A tyrosine near the end of a helix marks this site on the target, an extracellular metalloproteinase from Agaricomycetes. Beside that helix runs a strand, which an 84-residue minibinder pairs with a strand of its own.

Target sequence: MELTVGSEAIGEVWANILHNVYAKLVGSHGFASDAFTNPNSSAGNVVFLRLFYDALLLQPCNPTMVQARAAWIQADASRYKGKHKCTLWKAFASRGLGSGAVSGTYKDSTTVPSGC

Starting binder: QRLSMEELKRRVAEILERLLESSEDPELKEVIRAALRGENVIAMAYVDDEGRIAGIFLFDLVTGEAYYVTVTRDGDLNVRRLEQ

In silico complex, binder last:
Amino acid sequence: MELTVGSEAIGEVWANILHNVYAKLVGSHGFASDAFTNPNSSAGNVVFLRLFYDALLLQPCNPTMVQARAAWIQADASRYKGKHKCTLWKAFASRGLGSGAVSGTYKDSTTVPSGC
Amino acid sequence: QRLSMEELKRRVAEILERLLESSEDPELKEVIRAALRGENVIAMAYVDDEGRIAGIFLFDLVTGEAYYVTVTRDGDLNVRRLEQ
């Protein structure tokens, strides 16, 4: 069994957000049935898998949701040259984690960066 | 922070095996079996400040089905299928 460990502080809410990210990536970039054995595919579920693990390496310990989102955006910039930037931002923004979101004051945002 | 990754894996496996035995949901059971085999399923454990497993996220990369298992301090399990 392959296991990853995270902080309870962002647990189920973050899992729901990531489920939406998956749906948006697959909807925009397609689906591959061999995702686990085809890491160079451009399919949305392969992209999701690669970004999931990359973001865990980039985020700080016990990240806020804003910090975790930032790690996903940076992971895409690093691995895919930002190819999925707007898809990711739209997915995060649709769940209140847009560009204006603030963790400390618990401020939701549906805003995306210009050009998206 | 007191538990090793090997101990956490063992405890997650125990929780998942309990769900496998008690669940009547065949889709959940198949996701659990795949997670235990390390095939096509992301498994992520969430720990509280005391290092106890408080939640488990299961995400099937082939079907897109996701589940969140809540673990209470009494050891009770609650499973939710995540919606888009």
């Amino acid at each position: 069994m392959e296991l990853t460990v995270g902080s309870e502080a962002i647990g189920e809410v973050w899992a729901n957000i990531l489920h939406n990210v998956y749906a948006k990536l697959v909807g925009s970039h397609g689906f591959a049935s061999d995702a686990f054995t085809n890491p160079n595919s451009s399919a949305g579920n392969v992209v999701f898998l690669r970004l999931f693990y990359d973001a865990l390496l980039l985020q700080p310990c016990n990240p806020t949701m804003v910090q975790a989102r930032a790690a996903w955006i940076q992971a895409d910039a690093s691995r895919y040259k930002g190819k999925h930037k707007c898809t990711l931002w739209k997915a995060f923004a649709s769940r209140g984690l847009g560009s204006g979101a603030v963790s400390g004051t618990y401020k939701d945002s549906t805003t995306v960066p210009s050009g998206c | 922070q007191r538990l090793s990754m090997e101990e956490l894996k063992r405890r997650v496996a125990e929780i998942l095996e309990r769900l496998l035995e008690s669940s009547e949901d065949p889709e959940l059971k198949e996701v659990i079996r795949a997670a235990l085999r390390g095939e096509n399923v992301i498994a992520m454990a969430y720990v509280d400040d005391e290092g106890r497993i408080a939640g488990i996220f299961l995400f099937d990369l082939v079907t897109g089905e996701a589940y969140y298992v809540t673990v209470t301090r009494d050891g009770d399990l609650n499973v939710r299928r995540l919606e888009q």

All structures and outcomes here are computed predictions about the interface, not measurements. Mutations are always in the binder, and each variant is compared with the template, the best design up to that point.

Binder loop residue Leu61 packs against target Phe36, Phe48 and Leu49, and its backbone hydrogen-bonds to target Tyr22 and Asn45. Its neighbour Val62 grazes target Tyr22, Phe31 and Ser33. Which word suits the predicted binding of Leu61Ile/Val62Ile: stronger or weaker?

Prediction: Stronger. Ile61 keeps the same contacts, and Ile62 settles against target Ser33. The loop may fit this largely nonpolar patch more snugly, though neither mutation can be credited alone. This variant becomes the template.

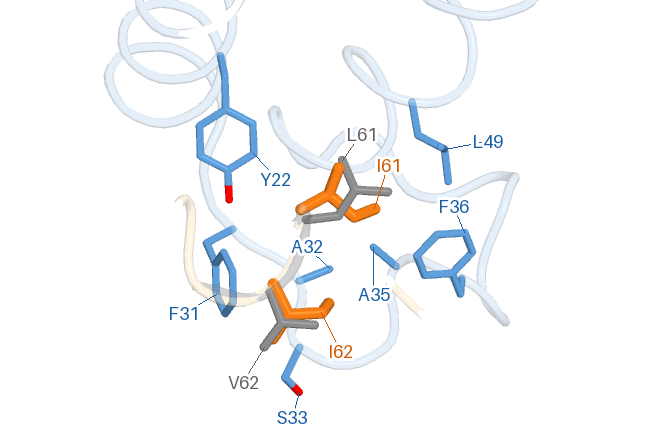
Leu61Ile/Val62Ile near target Tyr22, Ser33, Phe36 and Leu49, with old side chains gray, new ones orange and target residues blue. Each close-up shows one of several predicted models, with close polar atoms joined by dashes; only those that persist from model to model count as bonds in the text.

On the binder's second strand, Phe57 rests on target Ala15, while loop residue Glu83 brushes target Asn16 and His19. Should Phe57Trp/Glu83Ser be expected to gain binding?

Prediction: No, it loses binding. Trp57 additionally reaches target Leu18 and Phe52, and the Ser83 backbone hydrogen-bonds to target His19, but binder Leu82 loses that histidine. The larger ring may crowd the interface despite touching more of it.

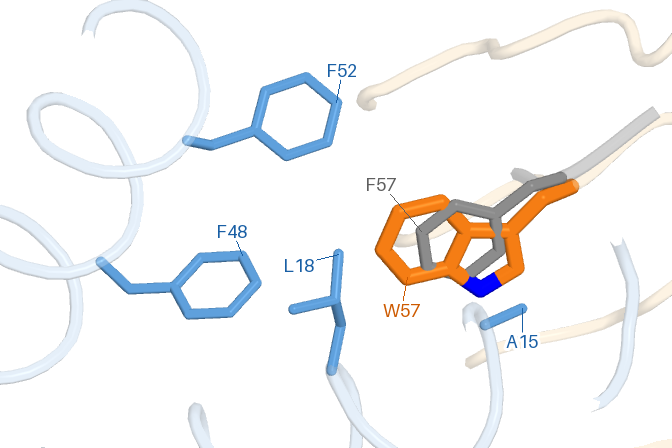
Phe57Trp with target Ala15, Leu18, Phe48 and Phe52.

On the binder's pairing strand, Ala43 makes a backbone hydrogen bond with target Thr4, and Tyr46 lies over target Gly6, Ser7 and Gly11. How is Ala43Val/Tyr46Phe predicted to fare against the template?

Prediction: It fares better. Val43 packs against target Met1 and Leu3 and adds a backbone hydrogen bond to Thr4. Phe46 keeps the tyrosine's contacts and gains target Trp14, while binder Phe57 now reaches target Leu18. Better nonpolar packing on both faces of the strand is a plausible reason. Both mutations join the template.

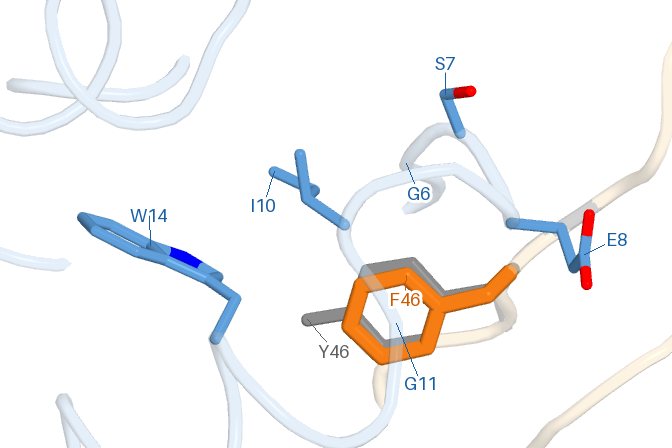
Tyr46Phe with target Gly6, Ser7, Gly11 and Trp14.

Further along that strand, binder Val47 sits against target Val5 and pairs its backbone with target Gly6 and Glu8. Loop residue Glu50 has no lasting contact. Is Val47Ile/Glu50Gln a stronger or weaker binder in the model?

Prediction: Neither; it is about on par, so the template stays. Ile47 repeats the valine's contacts, and Gln50 remains clear of the target. Binder Met44 picks up target Val5, while binder Arg80 stops packing against target Glu12. Isoleucine, also branched, probably serves the strand just as valine does.

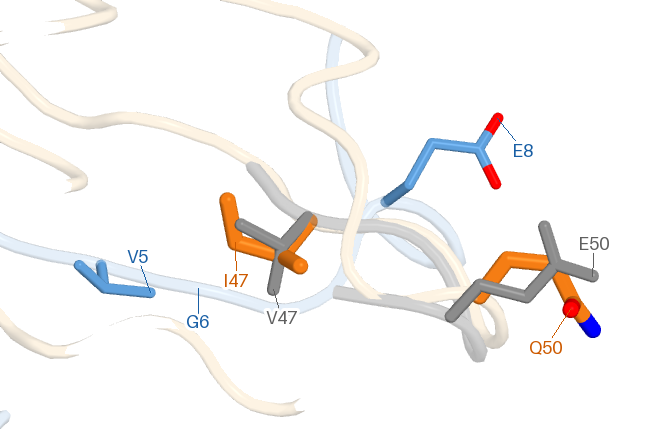
Val47Ile/Glu50Gln with target Val5, Gly6 and Glu8.

Leu8, in the binder's first helix, only skims target Leu3 and Val5, and binder Val47 packs against that same Val5. Does Leu8Val/Val47Ile retain less predicted affinity than the template?

Prediction: No, it retains about the same. Val8 meets target Leu3, and Ile47 preserves the strand pairing. Binder Asp48 gains packing with target Glu8 as binder Arg80 loses packing with target Glu12. These conservative swaps seem to be tolerated without adding anything.

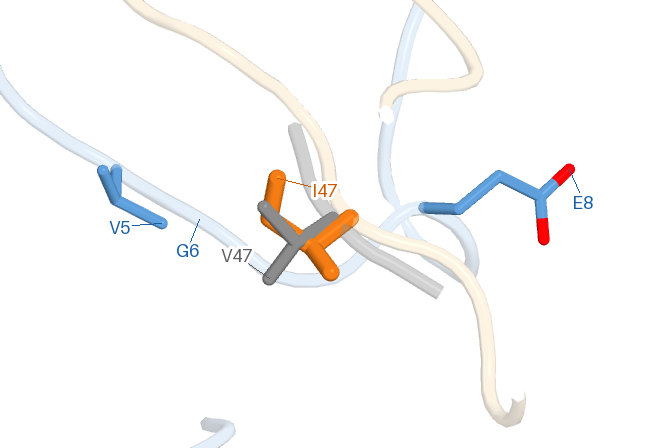
Val47Ile with target Val5, Gly6 and Glu8.

Phe59, on the binder's second strand, nestles among target His19, Tyr22 and Phe48, while binder Glu83 lightly touches target Asn16 and His19. Would you expect Phe59Leu/Glu83Lys to destabilise the complex?

Prediction: No, stability likely stays the same. Leu59 gives up His19 but keeps Tyr22 and Phe48, and Lys83 only grazes His19. Binder Ile61 and Ile62 gain packing with target Asn45 and Ser33, respectively. A sizeable nonpolar side chain appears sufficient at 59, even without a ring.

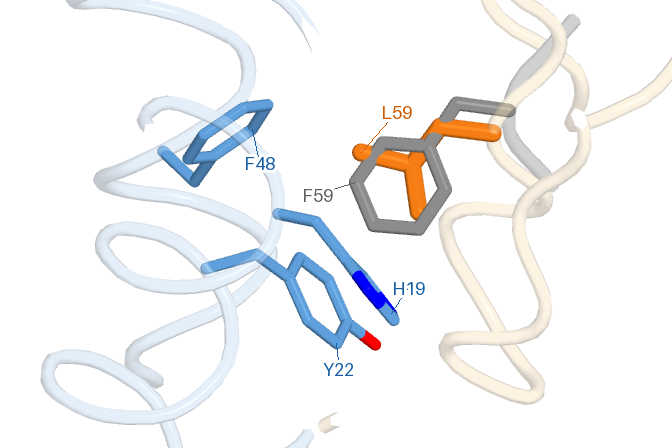
Phe59Leu with target His19, Tyr22 and Phe48.

Ala66, on the binder's third strand, lies against target His19, and binder Val47 against target Val5. Would you call the modelled binding of Val47Ile/Ala66Ser stronger or weaker?

Prediction: Neither; about equal. Ile47 again behaves like valine, and Ser66 hydrogen-bonds to His19. However, the binder's Gly64 backbone loses its own bond to that histidine, so one polar contact may simply replace another. Binder Ile61 also slips off target Phe48, while binder Met44 and Ile62 gain a little packing.

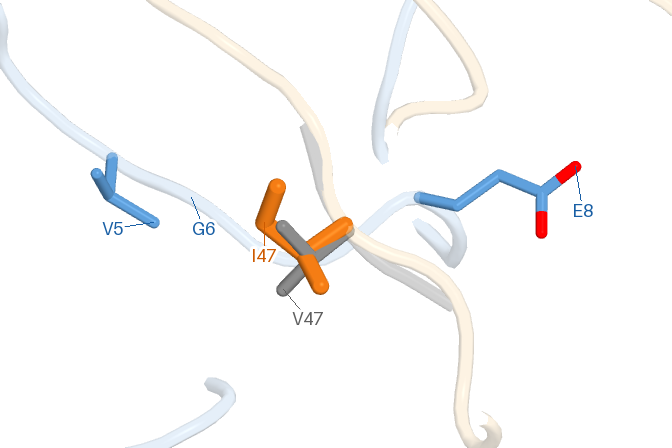
Val47Ile beside target Val5, Gly6 and Glu8.

Ala35, in the binder's second helix, just reaches target Met1, and binder Phe59 packs against target His19, Tyr22 and Phe48. Does Ala35Val/Phe59Gly count as a predicted gain in binding?

Prediction: No, it loses binding. Val35 packs against Met1, but Gly59 makes no dependable contact. Leucine was tolerated at 59, whereas glycine probably leaves a hollow beside the target's aromatic rings and may loosen the binder's strand.

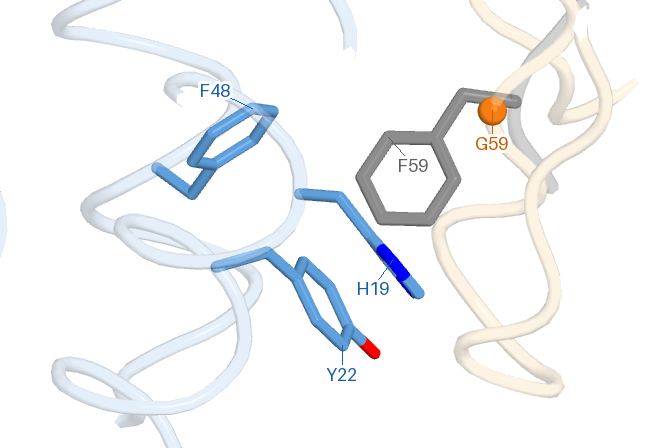
Phe59Gly with target His19, Tyr22 and Phe48.

Binder loop residue Asp48 brushes target Glu8, a like charge, and binder Phe57 covers target Ala15 and Leu18. How should Asp48Arg/Phe57Trp fare?

Prediction: It fares worse. Arg48 forms no salt bridge with Glu8. Trp57 again reaches target Phe52, and binder Leu36 gains a backbone bond with target Met1, but binder Ile61 and Arg80 lose packing with target Phe48 and Glu12. Both Trp57 variants fall behind, which suggests the ring is too large, although it is never tested alone.

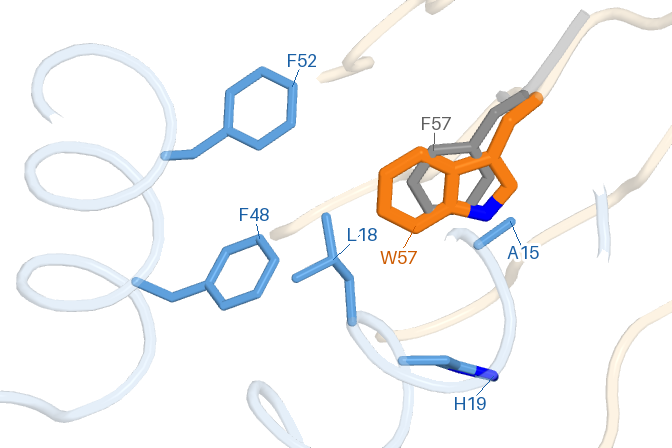
Phe57Trp among target Ala15, Leu18, His19, Phe48 and Phe52.

In the binder's first helix, Ala13 is at the fringe of target Met1, and Ser22 has no regular contact. Is Ala13Ile/Ser22Thr predicted to bind more strongly or more weakly than the template?

Prediction: Neither; it is about on par. Ile13 packs against Met1, and Thr22 stays off the target. Binder Lys9 trades packing on target Leu3 for a hydrogen bond to the Met1 backbone. Extra contact with the target's possibly mobile first residue seems to be worth little.

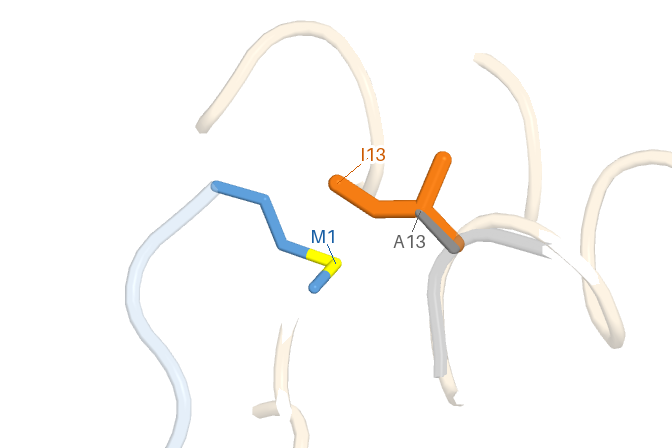
Ala13Ile with target Met1.

Binder Phe46 covers target Gly6, Ser7, Gly11 and Trp14, while binder Val47 packs against target Val5 and pairs with the target's backbone. Is Phe46Lys/Val47His expected to retain less affinity?

Prediction: Yes, it retains less. Lys46 merely skims target Glu8, Ala9 and Ile10, and His47 loses both the packing and the backbone bonds. Binder Met44 finds new contacts, but binder Val43, Ala54 and Phe57 each lose one. Polar side chains probably suit these surfaces poorly, letting this end of the strand peel away.

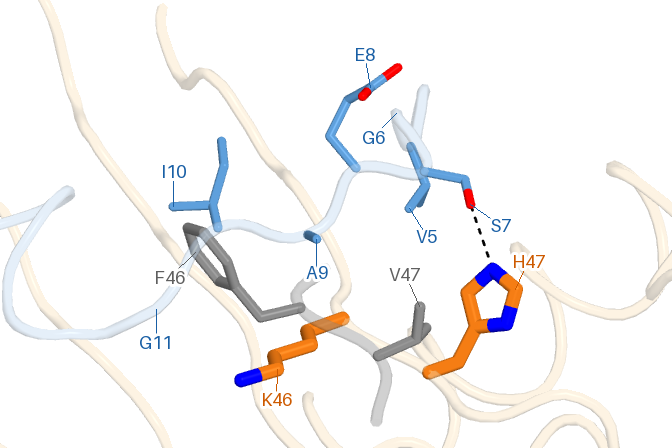
Phe46Lys/Val47His along target Val5 through Gly11.

Binder Ile61 sits among target Tyr22, Phe36, Phe48 and Leu49, and Arg80, on the binder's fourth strand, forms a salt bridge with target Glu12. Is Ile61Leu/Arg80Tyr likely to destabilise the complex?

Prediction: Yes, it likely does. Leu61 keeps the isoleucine's contacts, although binder Ile42 loses target Leu49. Tyr80 hardly reaches Glu12. The missing charge pair is the clearest explanation, but the return to leucine could contribute.

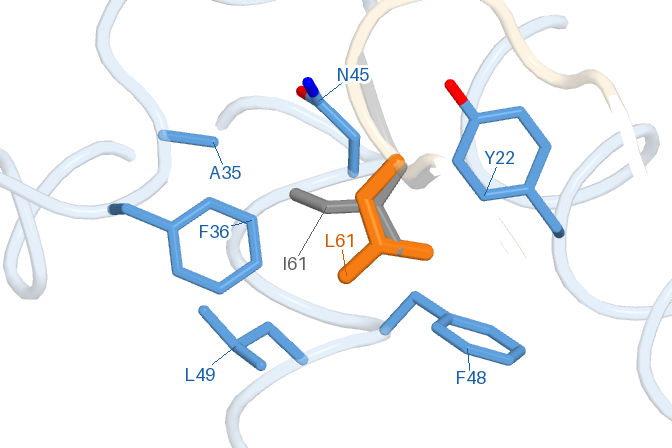
Ile61Leu with target Tyr22, Phe36, Asn45, Phe48 and Leu49.

Val41, on the binder's pairing strand, grazes target Phe36. Binder Ile62 lies loosely near target Tyr22, Asn45 and the loop around Ser33. Stronger or weaker: which describes the predicted binding of Val41Trp/Ile62Arg?

Prediction: Much weaker. Trp41 still only grazes Phe36, and Arg62 hydrogen-bonds to the Ser33 backbone. The contacts do not explain so large a drop, though the added bulk may be hard to accommodate.

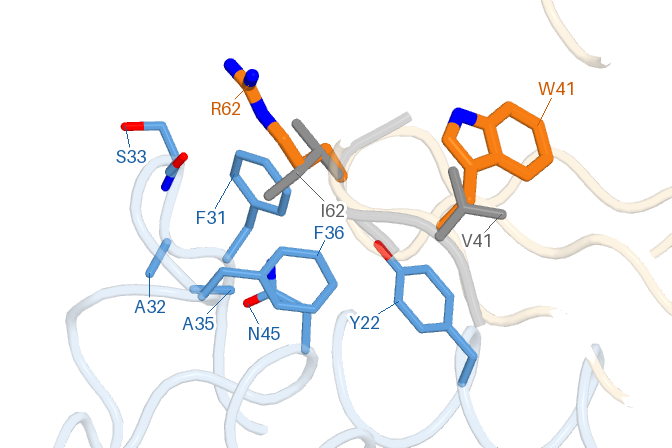
Val41Trp/Ile62Arg near target Tyr22, Phe31, Ser33 and Phe36.

Binder Leu8 skims target Leu3 and Val5, while Tyr68, on the binder's third strand, spreads over target Gly11, Glu12 and Ala15. Should Leu8Asp/Tyr68Lys be considered a gain in modelled binding?

Prediction: No, it loses a great deal. Lys68 forms a salt bridge with Glu12 but leaves Gly11 and Ala15, and Asp8 puts a charge against nonpolar Val5. Binder Val43 and Met44 lose contacts with target Thr4, and binder Phe46 loses target Trp14. The new charge pair apparently cannot offset the disturbed packing, and either mutation could be responsible.

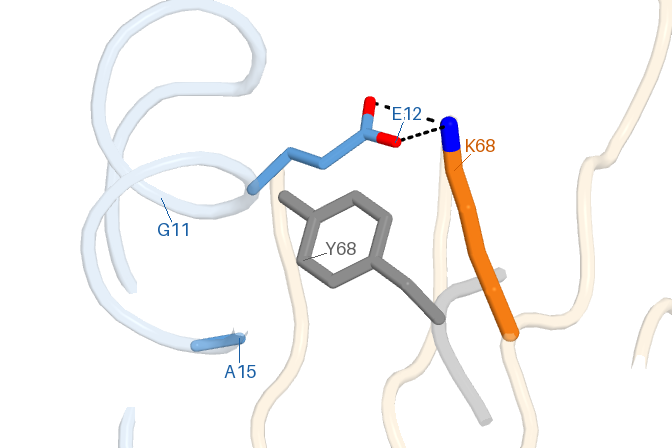
Tyr68Lys with target Gly11, Glu12 and Ala15.

Binder Arg80 packs and pairs its charge with target Glu12, and binder Glu83 sits at the edge of target Asn16 and His19. How does Arg80Tyr/Glu83Asp compare with the template in the model?

Prediction: It fares worse. The Asp83 backbone hydrogen-bonds to His19, but Tyr80 makes only glancing contact with Glu12. Both Tyr80 variants decline with different companion mutations, strengthening the inference that the arginine's salt bridge matters.

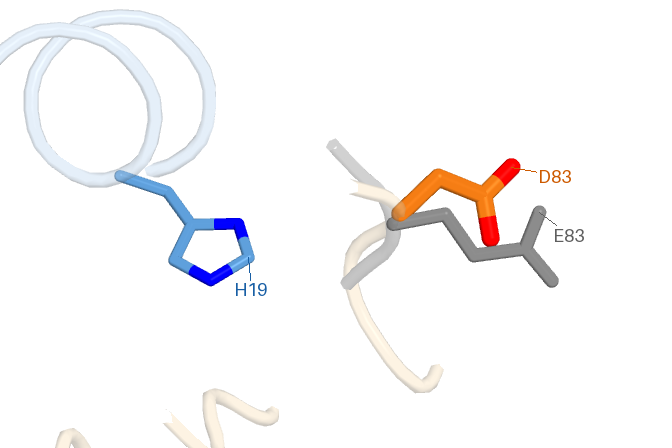
Glu83Asp with target His19.

Binder Phe59 contacts target His19, Tyr22 and Phe48, and the binder's last residue, Gln84, leans on the same histidine. Is Phe59Trp/Gln84Arg expected to be a stronger or weaker binder?

Prediction: Far weaker. Trp59 adds target Leu18, Arg84 stays on His19, and the binder's Glu83 backbone bonds to it. Yet binder Phe57 loses Leu18, and binder Ile61 loses Phe48. Tryptophan may displace its neighbours in a space that suits phenylalanine or leucine, though Arg84 could share the blame.

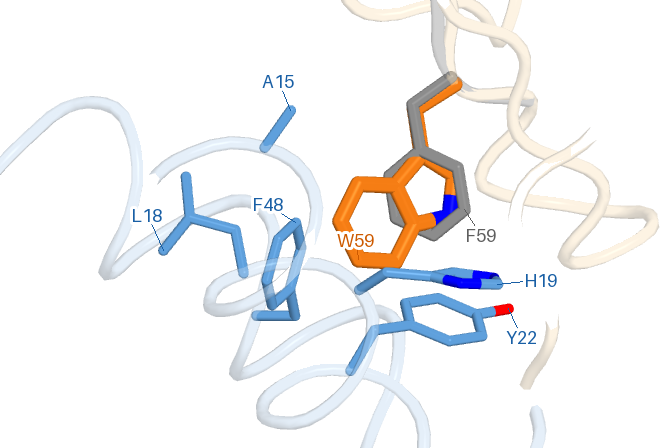
Phe59Trp with target Leu18, His19, Tyr22 and Phe48.

Binder Val43 packs against target Met1 and Leu3 and bonds to target Thr4, while binder Ala45 pairs its backbone with Thr4 and target Gly6. Does Val43Lys/Ala45Lys hold less predicted affinity than the template?

Prediction: Yes, it holds less. Lys43 only brushes target Met1 and Glu2, Lys45 moves to Glu2, and both lose their strand pairing. Binder Phe46 and Val47 now meet target Val5 and Thr4, while binder Met5 and Lys9 leave target Leu3. The long, charged side chains seem to push the strands out of register.

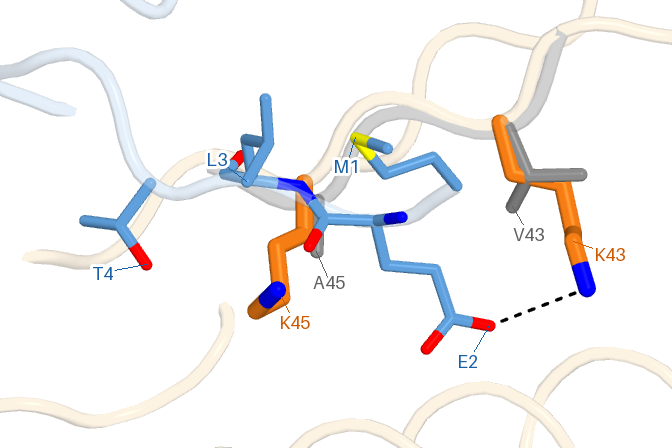
Val43Lys/Ala45Lys with target Met1, Glu2, Leu3 and Thr4.

Lys9, in the binder's first helix, rests on target Leu3, and binder loop residue Leu82 spans target Ala15, Asn16 and His19. Would you expect Lys9Asp/Leu82His to make the complex less stable?

Prediction: Yes, it is likely destabilised. The shorter Asp9 scarcely reaches Leu3. His82 keeps Ala15 and Asn16 and hydrogen-bonds to target Glu12, but leaves His19. Lost nonpolar contact at either position may outweigh the new bond.

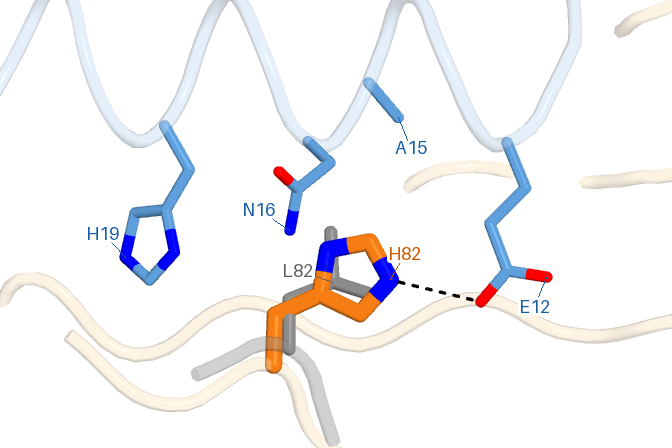
Leu82His with target Glu12, Ala15, Asn16 and His19.

The best design overall carries Ala43Val/Tyr46Phe/Leu61Ile/Val62Ile. It is predicted to bind far better than the starting binder, with a confidently modelled interface.

Final binder: QRLSMEELKRRVAEILERLLESSEDPELKEVIRAALRGENVIVMAFVDDEGRIAGIFLFDIITGEAYYVTVTRDGDLNVRRLEQ

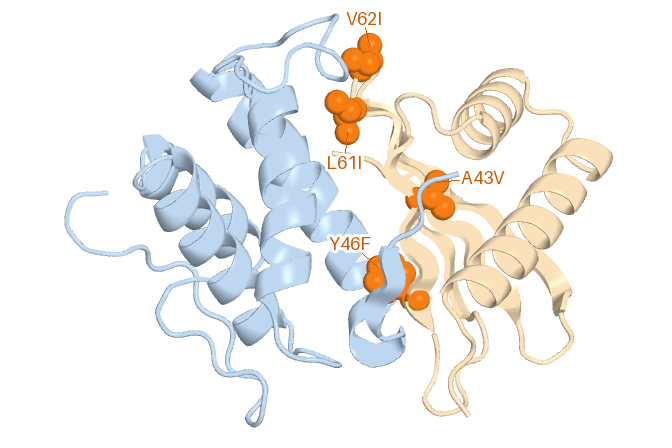
The whole final complex, with the target pale blue, the binder pale orange and side chains that differ from the start as orange spheres.

What does this target want from a binder? The predictions favor a strand at binder positions 43 to 47 paired with target Thr4, Gly6 and Glu8. It suits nonpolar side chains: valine at 43, alanine at 45, phenylalanine at 46 beside target Trp14, and valine or isoleucine at 47. Binder Met5, Val12 and the carbon chain of Lys9 cover target Leu3.

Along the target's helices, the predictions favor phenylalanine at binder position 57, phenylalanine or leucine at 59, and isoleucines at 61 and 62, with binder Ile42 also packing against target Phe48, Leu49 and Phe52. Binder Tyr68 and Leu82 cover the surface around target Ala15, and binder Arg80 supplies the charge opposite target Glu12.

The predictions disfavor charged or polar side chains at binder positions 43 and 45 to 47, tryptophan at 41, 57 or 59, glycine at 59, arginine at 62, and giving up packing for an extra polar bond. Because the mutations come in pairs, each of these preferences remains an inference.